User: The target is a YCII-related domain-containing protein from Pectobacterium.

Target sequence: MHEHKTAEFQVTLCLAAESARRTPCRSGYRPNHKDPVSGAYFMGQFHFDGEIAAGETTSATVTVIASAEQVDTLSRVGTWTLWEGPHYIGYVTLNQ

Starting nanobody, numbered sequentially along its chain: QVQLVESGGGLVQAGGSLRLSCAASGITVSDYQMAWYRQDPGKQRALVARIYRRGTLLYDDSVKGRFTISRDNAKNTVHLQMNSLKPEDTAVYYCNALTRDGNGEYWGQGTQVTVSS

Expert: All structures and binding outcomes here come from computed models of the complex, not from measurements.

User: Is p.Tyr52Leu + p.Leu57Asn + p.Leu58Val + p.Tyr59Glu in the binder favourable or unfavourable for binding?

Expert: It is predicted to be strongly unfavourable. In the starting binder, CDR2 residue Tyr52 lies against target Val71, Asp72 and Ser75, and Leu58 against target Lys5, Ala7, Ala68 and Val71. Smaller side chains may underfill this patch, but the mutant has no reliable pose to confirm that.

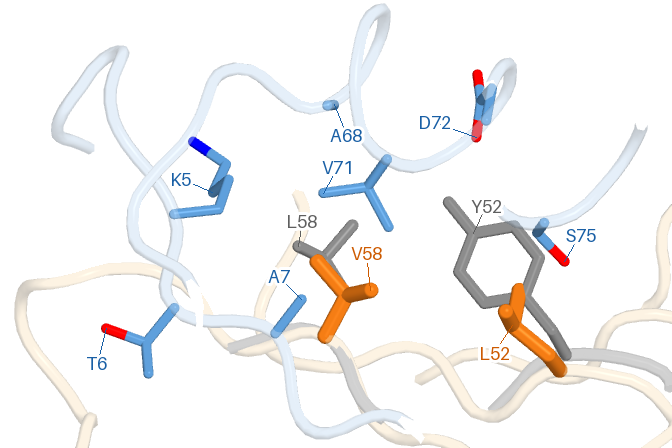
Replacements p.Tyr52Leu + p.Leu58Val on the earlier pose, with old side chains gray, new ones orange and target residues, including Ala68 and Val71, blue. In every panel, a dashed line is a polar contact in that particular model; the text counts only contacts that most of the models share.

User: How does p.Leu58Phe + p.Tyr59His alter recognition of the target?

Expert: Predicted recognition worsens sharply, leaving no dependable pose. Binder Tyr59 originally makes a backbone-to-backbone hydrogen bond with target Thr6. Histidine could keep that bond in principle, though a rigid ring replacing neighbouring Leu58 might push the backbones apart.

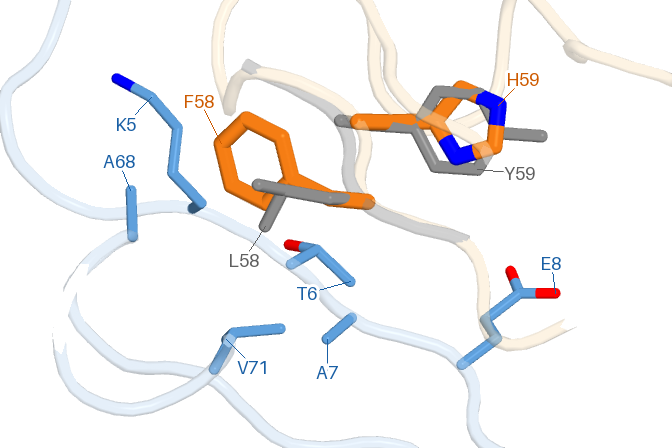
Replacements p.Leu58Phe + p.Tyr59His on the earlier pose, near target Thr6 and Val71.

User: Would p.Arg50Tyr + p.Tyr52Val + p.Thr56Phe + p.Leu57Arg make a stronger or weaker binder?

Expert: Much weaker, by prediction, with uncertain placement. Target Asp72 normally has a salt bridge with binder Arg50 and a hydrogen bond with binder Tyr52. Removing both partners plausibly contributes.

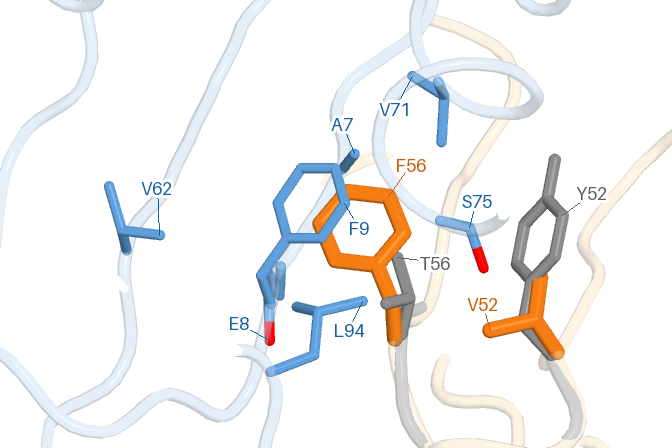
Replacements p.Thr56Phe + p.Tyr52Val on the earlier pose, near target Phe9 and Val71.

User: Does p.Arg50Ile + p.Tyr52Asn + p.Leu57Ser + p.Leu58Thr make the association less stable?

Expert: Yes, the modelled association is far less stable, and no clear pose emerges. The binder gives up the positive charge facing target Asp72 and much of the nonpolar surface covering target Val71, which may explain it.

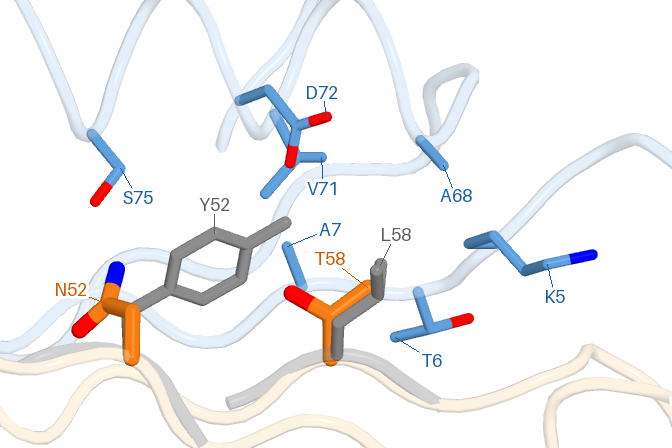
Replacements p.Leu58Thr + p.Tyr52Asn on the earlier pose, near target Val71 and Asp72.

User: Does p.Leu57Lys + p.Leu58Tyr cost us any binding?

Expert: Yes, a large loss is predicted. Binder Leu57 pairs its backbone with that of target Glu8. Lysine might seem suited to an acidic neighbour, but the mutant cannot be placed reliably. Tyrosine may be too bulky for the space binder Leu58 fills.

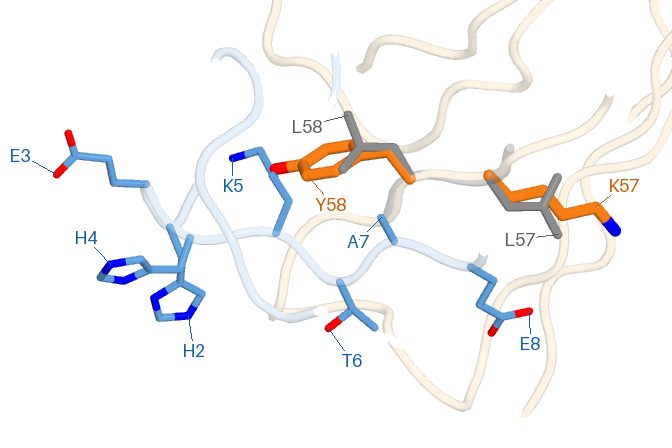
Replacements p.Leu58Tyr + p.Leu57Lys on the earlier pose, near target Lys5 and Glu8.

User: Is p.Tyr52Glu + p.Thr56Ile + p.Leu58Phe + p.Tyr59Arg favourable or unfavourable?

Expert: Very unfavourable in the prediction. Glutamate puts a negative charge where binder Tyr52 hydrogen-bonds to target Asp72. Repulsion is plausible, although with four replacements and no trustworthy pose the cause stays open.

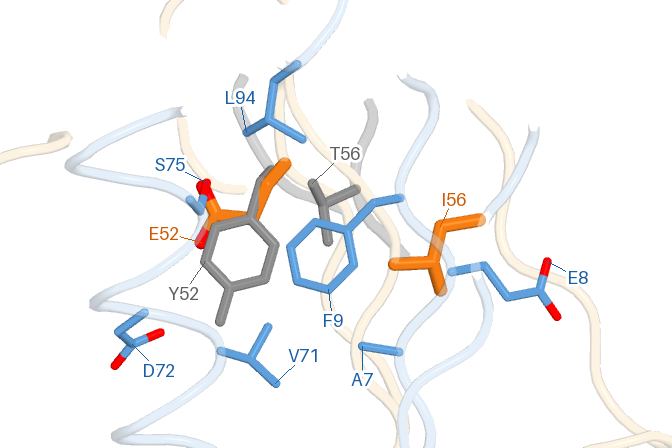
Replacements p.Tyr52Glu + p.Thr56Ile on the earlier pose, near target Asp72 and Phe9.

User: What does p.Tyr52Phe + p.Arg54His + p.Gly55Leu + p.Tyr59Phe do to recognition?

Expert: Modelled recognition becomes far worse, and the new contacts are unresolved. Phenylalanine keeps the ring of binder Tyr52 but lacks its hydroxyl for bonding to target Asp72. Histidine may also fall short of target Leu94, which binder Arg54 rests against.

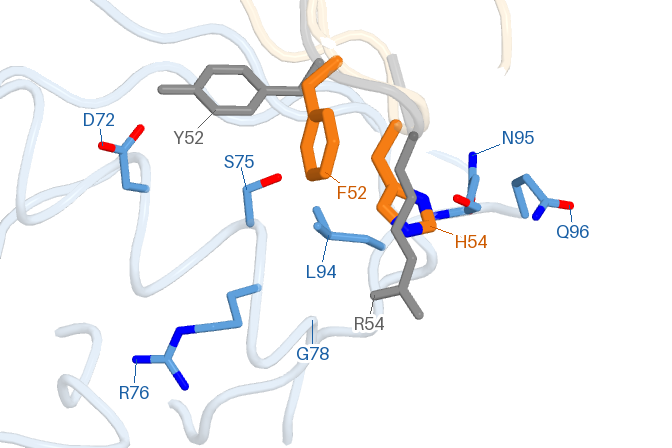
Replacements p.Tyr52Phe + p.Arg54His on the earlier pose, near target Asp72 and Leu94.

User: Does p.Gly55Tyr + p.Leu57Tyr destabilise the association?

Expert: Yes, predicted stability falls steeply, with no convincing pose. Binder Gly55 only grazes target Glu8, but glycine allows backbone turns that other residues resist. The replacements could distort CDR2 or crowd its pairing with the target.

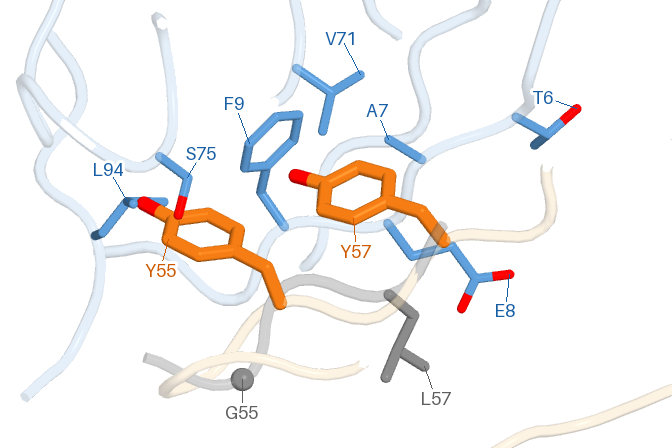
Replacements p.Leu57Tyr + p.Gly55Tyr on the earlier pose, near target Glu8 and Phe9.

User: Is there a binding cost to p.Arg54Lys + p.Leu57Ile?

Expert: Yes, a heavy predicted cost, and the pose becomes uncertain. Both replacements are conservative, and the original contacts, with target Leu94 and the backbone of target Glu8, do not explain so large a loss.

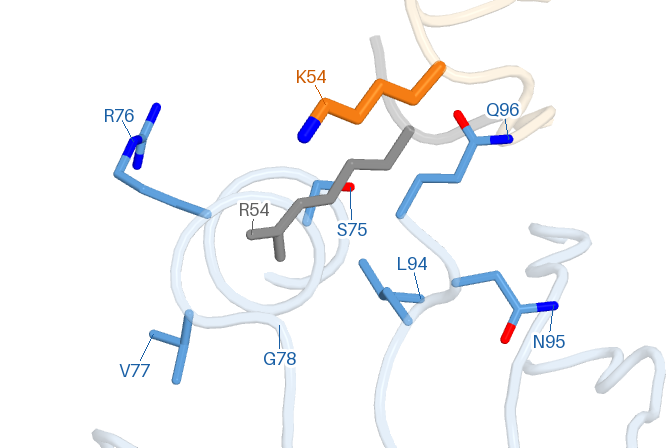
Replacement p.Arg54Lys, with target Ser75, Arg76 and Leu94.

User: Would you call p.Tyr52Asn + p.Thr56Val + p.Leu57Asn + p.Tyr59His favourable or unfavourable?

Expert: Markedly unfavourable for predicted binding. No credible pose remains. Asparagine probably cannot cover the target helix at Val71 and Ser75 as the binder's Tyr52 ring does, but no single replacement can be blamed.

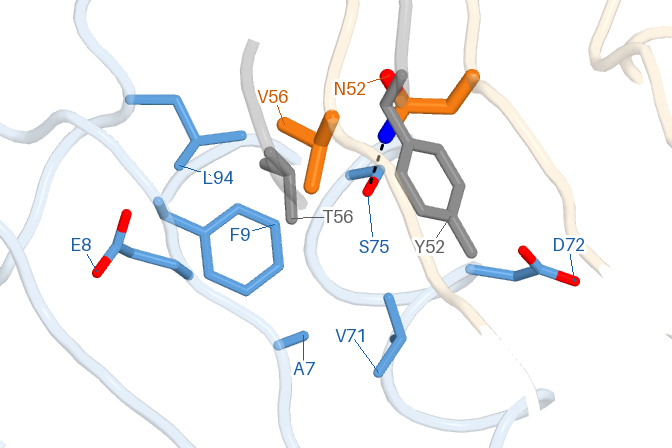
Replacements p.Tyr52Asn + p.Thr56Val, with target Phe9, Val71 and Ser75.

User: State whether p.Arg50Lys + p.Gly55Val + p.Leu58Trp + p.Tyr59Phe is favourable for binding.

Expert: It is predicted to be highly unfavourable, without a settled pose. Lysine keeps the charge of binder Arg50 but has less reach toward target Asp72, and tryptophan may overfill the site beside target Ala68 and Val71.

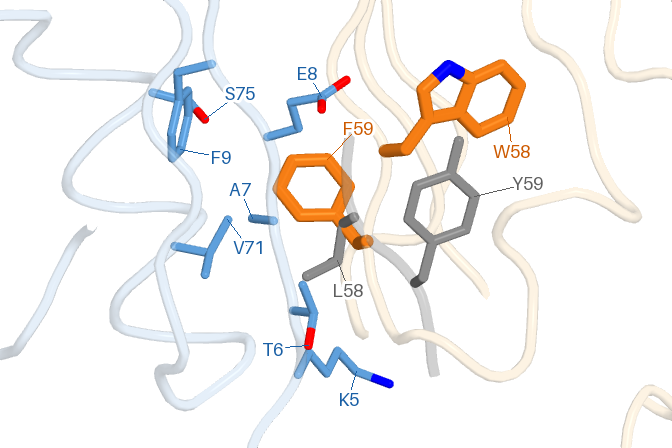
Replacements p.Leu58Trp + p.Tyr59Phe, with target Lys5, Thr6 and Val71.

User: How does p.Leu57Met + p.Tyr59Ile affect recognition?

Expert: Computed recognition worsens greatly, and placement is unreliable. These binder positions bond to target Glu8 and Thr6 through backbone atoms that the mutant retains, so the contacts offer no explanation. The original side chains may help hold that backbone in shape.

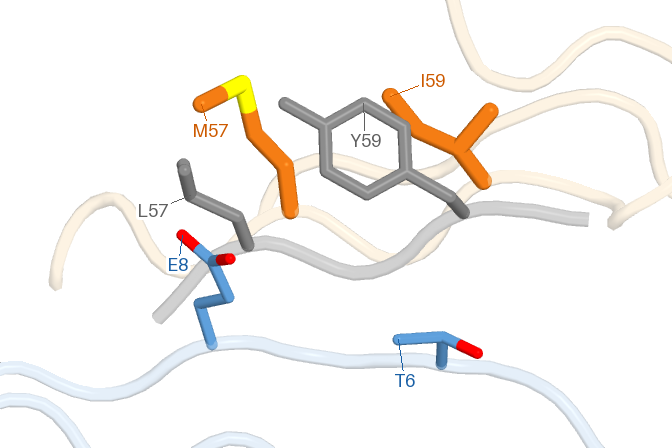
Replacements p.Leu57Met + p.Tyr59Ile, with target Thr6 and Glu8.

User: With p.Thr56Val + p.Thr99Ser, is the binder stronger or weaker?

Expert: Stronger, by prediction, and this mutant replaces the starting design as the running best. Binder Thr56 touches target Phe9, whereas Val56 also meets target Ser75 and Leu94. Exchanging a hydroxyl for a methyl plausibly suits this largely nonpolar patch. Binder Arg54 gains a hydrogen bond to the backbone of target Ser75, while binder Leu58 loses contact with target Ala7.

Binder position 99, in CDR3, makes no consistent contact before or after, so valine is the likelier contributor, though it is not tested alone. Its earlier appearance in a much poorer mutant suggests that accompanying replacements can overwhelm any benefit.

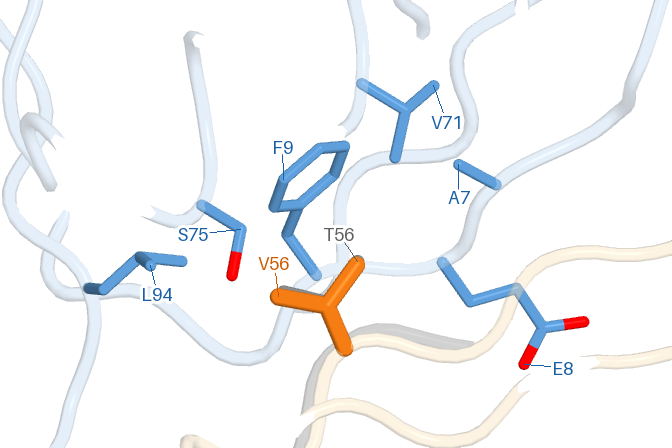
Replacement p.Thr56Val, with target Phe9, Ser75 and Leu94.

User: Does adding p.Arg54Tyr + p.Leu58Gln to the running best make the association less stable?

Expert: Yes, far less stable in the model, with no secure pose. Binder Arg54 bonds to the backbone of target Ser75 and Arg76, an arrangement tyrosine is unlikely to reproduce. Glutamine also brings a polar group to nonpolar target Ala68 and Val71.

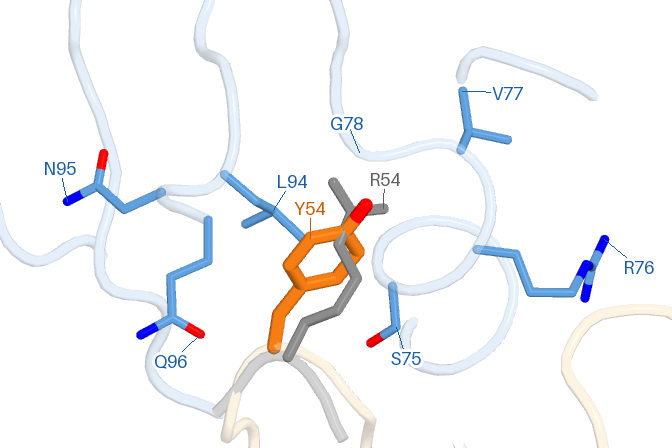
Replacement p.Arg54Tyr, with target Ser75, Arg76 and Leu94.

User: Does p.Arg100Glu + p.Asn103Ser cost anything in binding?

Expert: No, predicted binding holds about level. Neither CDR3 position contacts the target consistently before or after, which may be why even a charge reversal is tolerated. The running best stays unchanged.

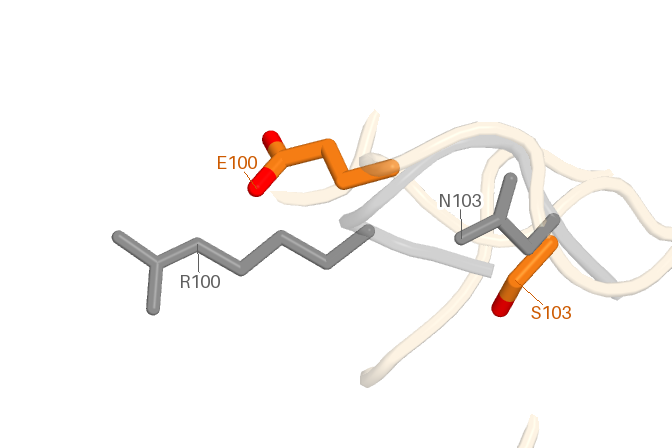
Replacements p.Arg100Glu + p.Asn103Ser, with no target residue near enough to draw.

User: Is p.Arg54Asn + p.Leu57Tyr + p.Leu58Met + p.Tyr59Gln favourable or unfavourable for binding?

Expert: Strongly unfavourable in the prediction, with the binder's placement left in doubt. Asparagine is probably too short to reach the target backbone at Ser75 and Arg76 as binder Arg54 does. The other replacements may disturb the segment that pairs with target Thr6 and Glu8 and rests against target Ala68 and Val71, though their effects cannot be separated.

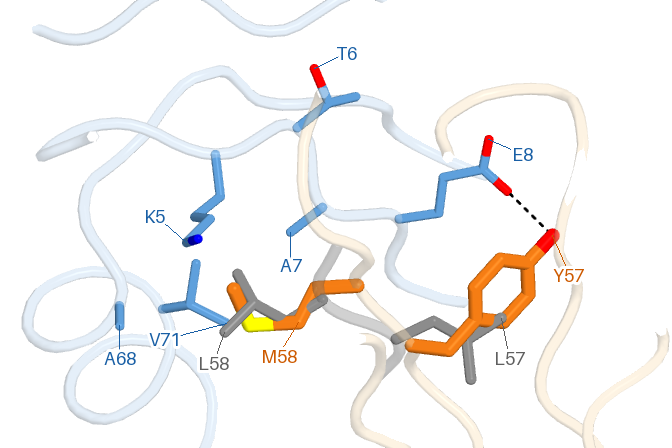
Replacements p.Leu58Met + p.Leu57Tyr, with target Glu8, Ala68 and Val71.

User: How does p.Gln33Asn + p.Leu98Lys + p.Arg100Glu + p.Asn103Ser alter recognition?

Expert: Predicted recognition improves greatly, and all four replacements join the running best. Binder Glu100 now brushes target Arg76, an opposite charge, while the other three positions still lack steady contacts. Elsewhere, binder framework residues Arg38, Ala46 and Asp60 gain contact with target Met1.

Since the replacements at 100 and 103 look neutral as a pair, the gain seems to need Asn33 in CDR1, Lys98 in CDR3 or both, perhaps together with that pair. The effect may be indirect, as the contacts do not show how it arises.

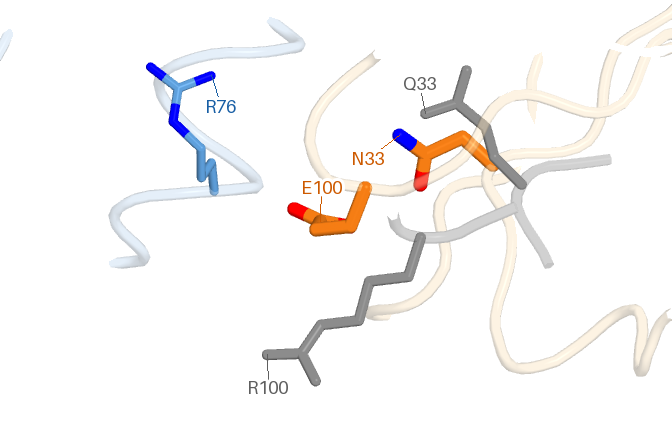
Replacements p.Arg100Glu + p.Gln33Asn, with target Arg76.

User: Would p.Arg50Lys + p.Arg54Val + p.Leu57Arg + p.Leu58Ile give a stronger or weaker binder?

Expert: One predicted to be far weaker than the running best, with no dependable pose. Valine cannot supply the side-chain hydrogen bonds that binder Arg54 makes to target Ser75 and Arg76. Altered geometry at the salt bridge and paired backbone may add to the loss.

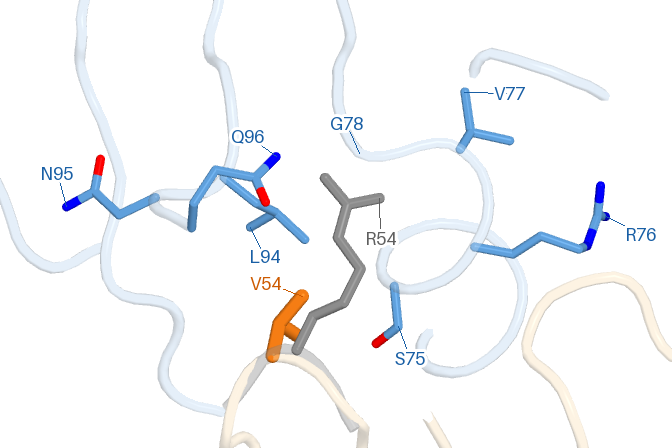
Replacement p.Arg54Val, with target Ser75, Arg76 and Leu94.

User: Which design is best overall, and what does this target want from a binder?

Expert: The best carries p.Gln33Asn + p.Thr56Val + p.Leu98Lys + p.Thr99Ser + p.Arg100Glu + p.Asn103Ser. It has a confidently modelled interface and far better predicted binding than the start.

Its sequence is: QVQLVESGGGLVQAGGSLRLSCAASGITVSDYNMAWYRQDPGKQRALVARIYRRGVLLYDDSVKGRFTISRDNAKNTVHLQMNSLKPEDTAVYYCNAKSEDGSGEYWGQGTQVTVSS

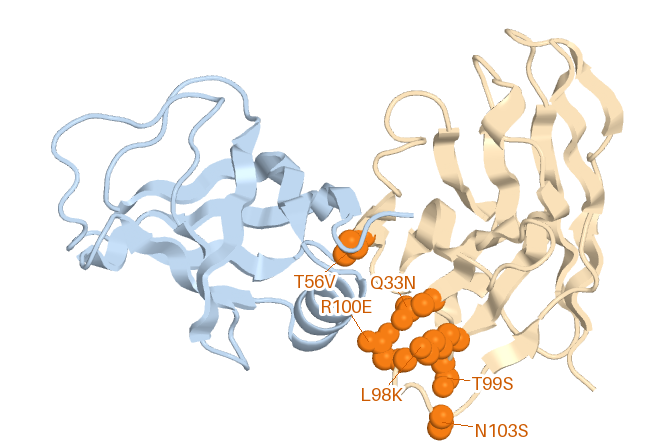
The final complex, with the target pale blue, the binder pale orange and side chains that differ from the start as orange spheres.

The predictions favour an interface carried by CDR2 and the nearby framework. On the binder, that means positive Arg50 and aromatic, hydrogen-bonding Tyr52 facing target Asp72, and long Arg54 reaching the target backbone at Ser75 and Arg76. It also means small, nonpolar Val56 against target Phe9 and Leu94, and aliphatic Leu58 against target Ala68 and Val71. Binder Leu57 and Tyr59 pair with the target strand at Glu8 and Thr6, while acidic binder Asp60 forms a salt bridge with target Lys5 and binder Asp61 hydrogen-bonds to target Thr6.

They disfavour reworking this core, even conservatively. Every mutant that alters binder Leu57, Leu58 or Tyr59 fares far worse, although each carries several replacements, so individual requirements remain inferences. The modelled gains come from preserving that segment and the partners of target Asp72, while combining a similarly sized nonpolar residue at binder position 56 with replacements in CDR1 and CDR3.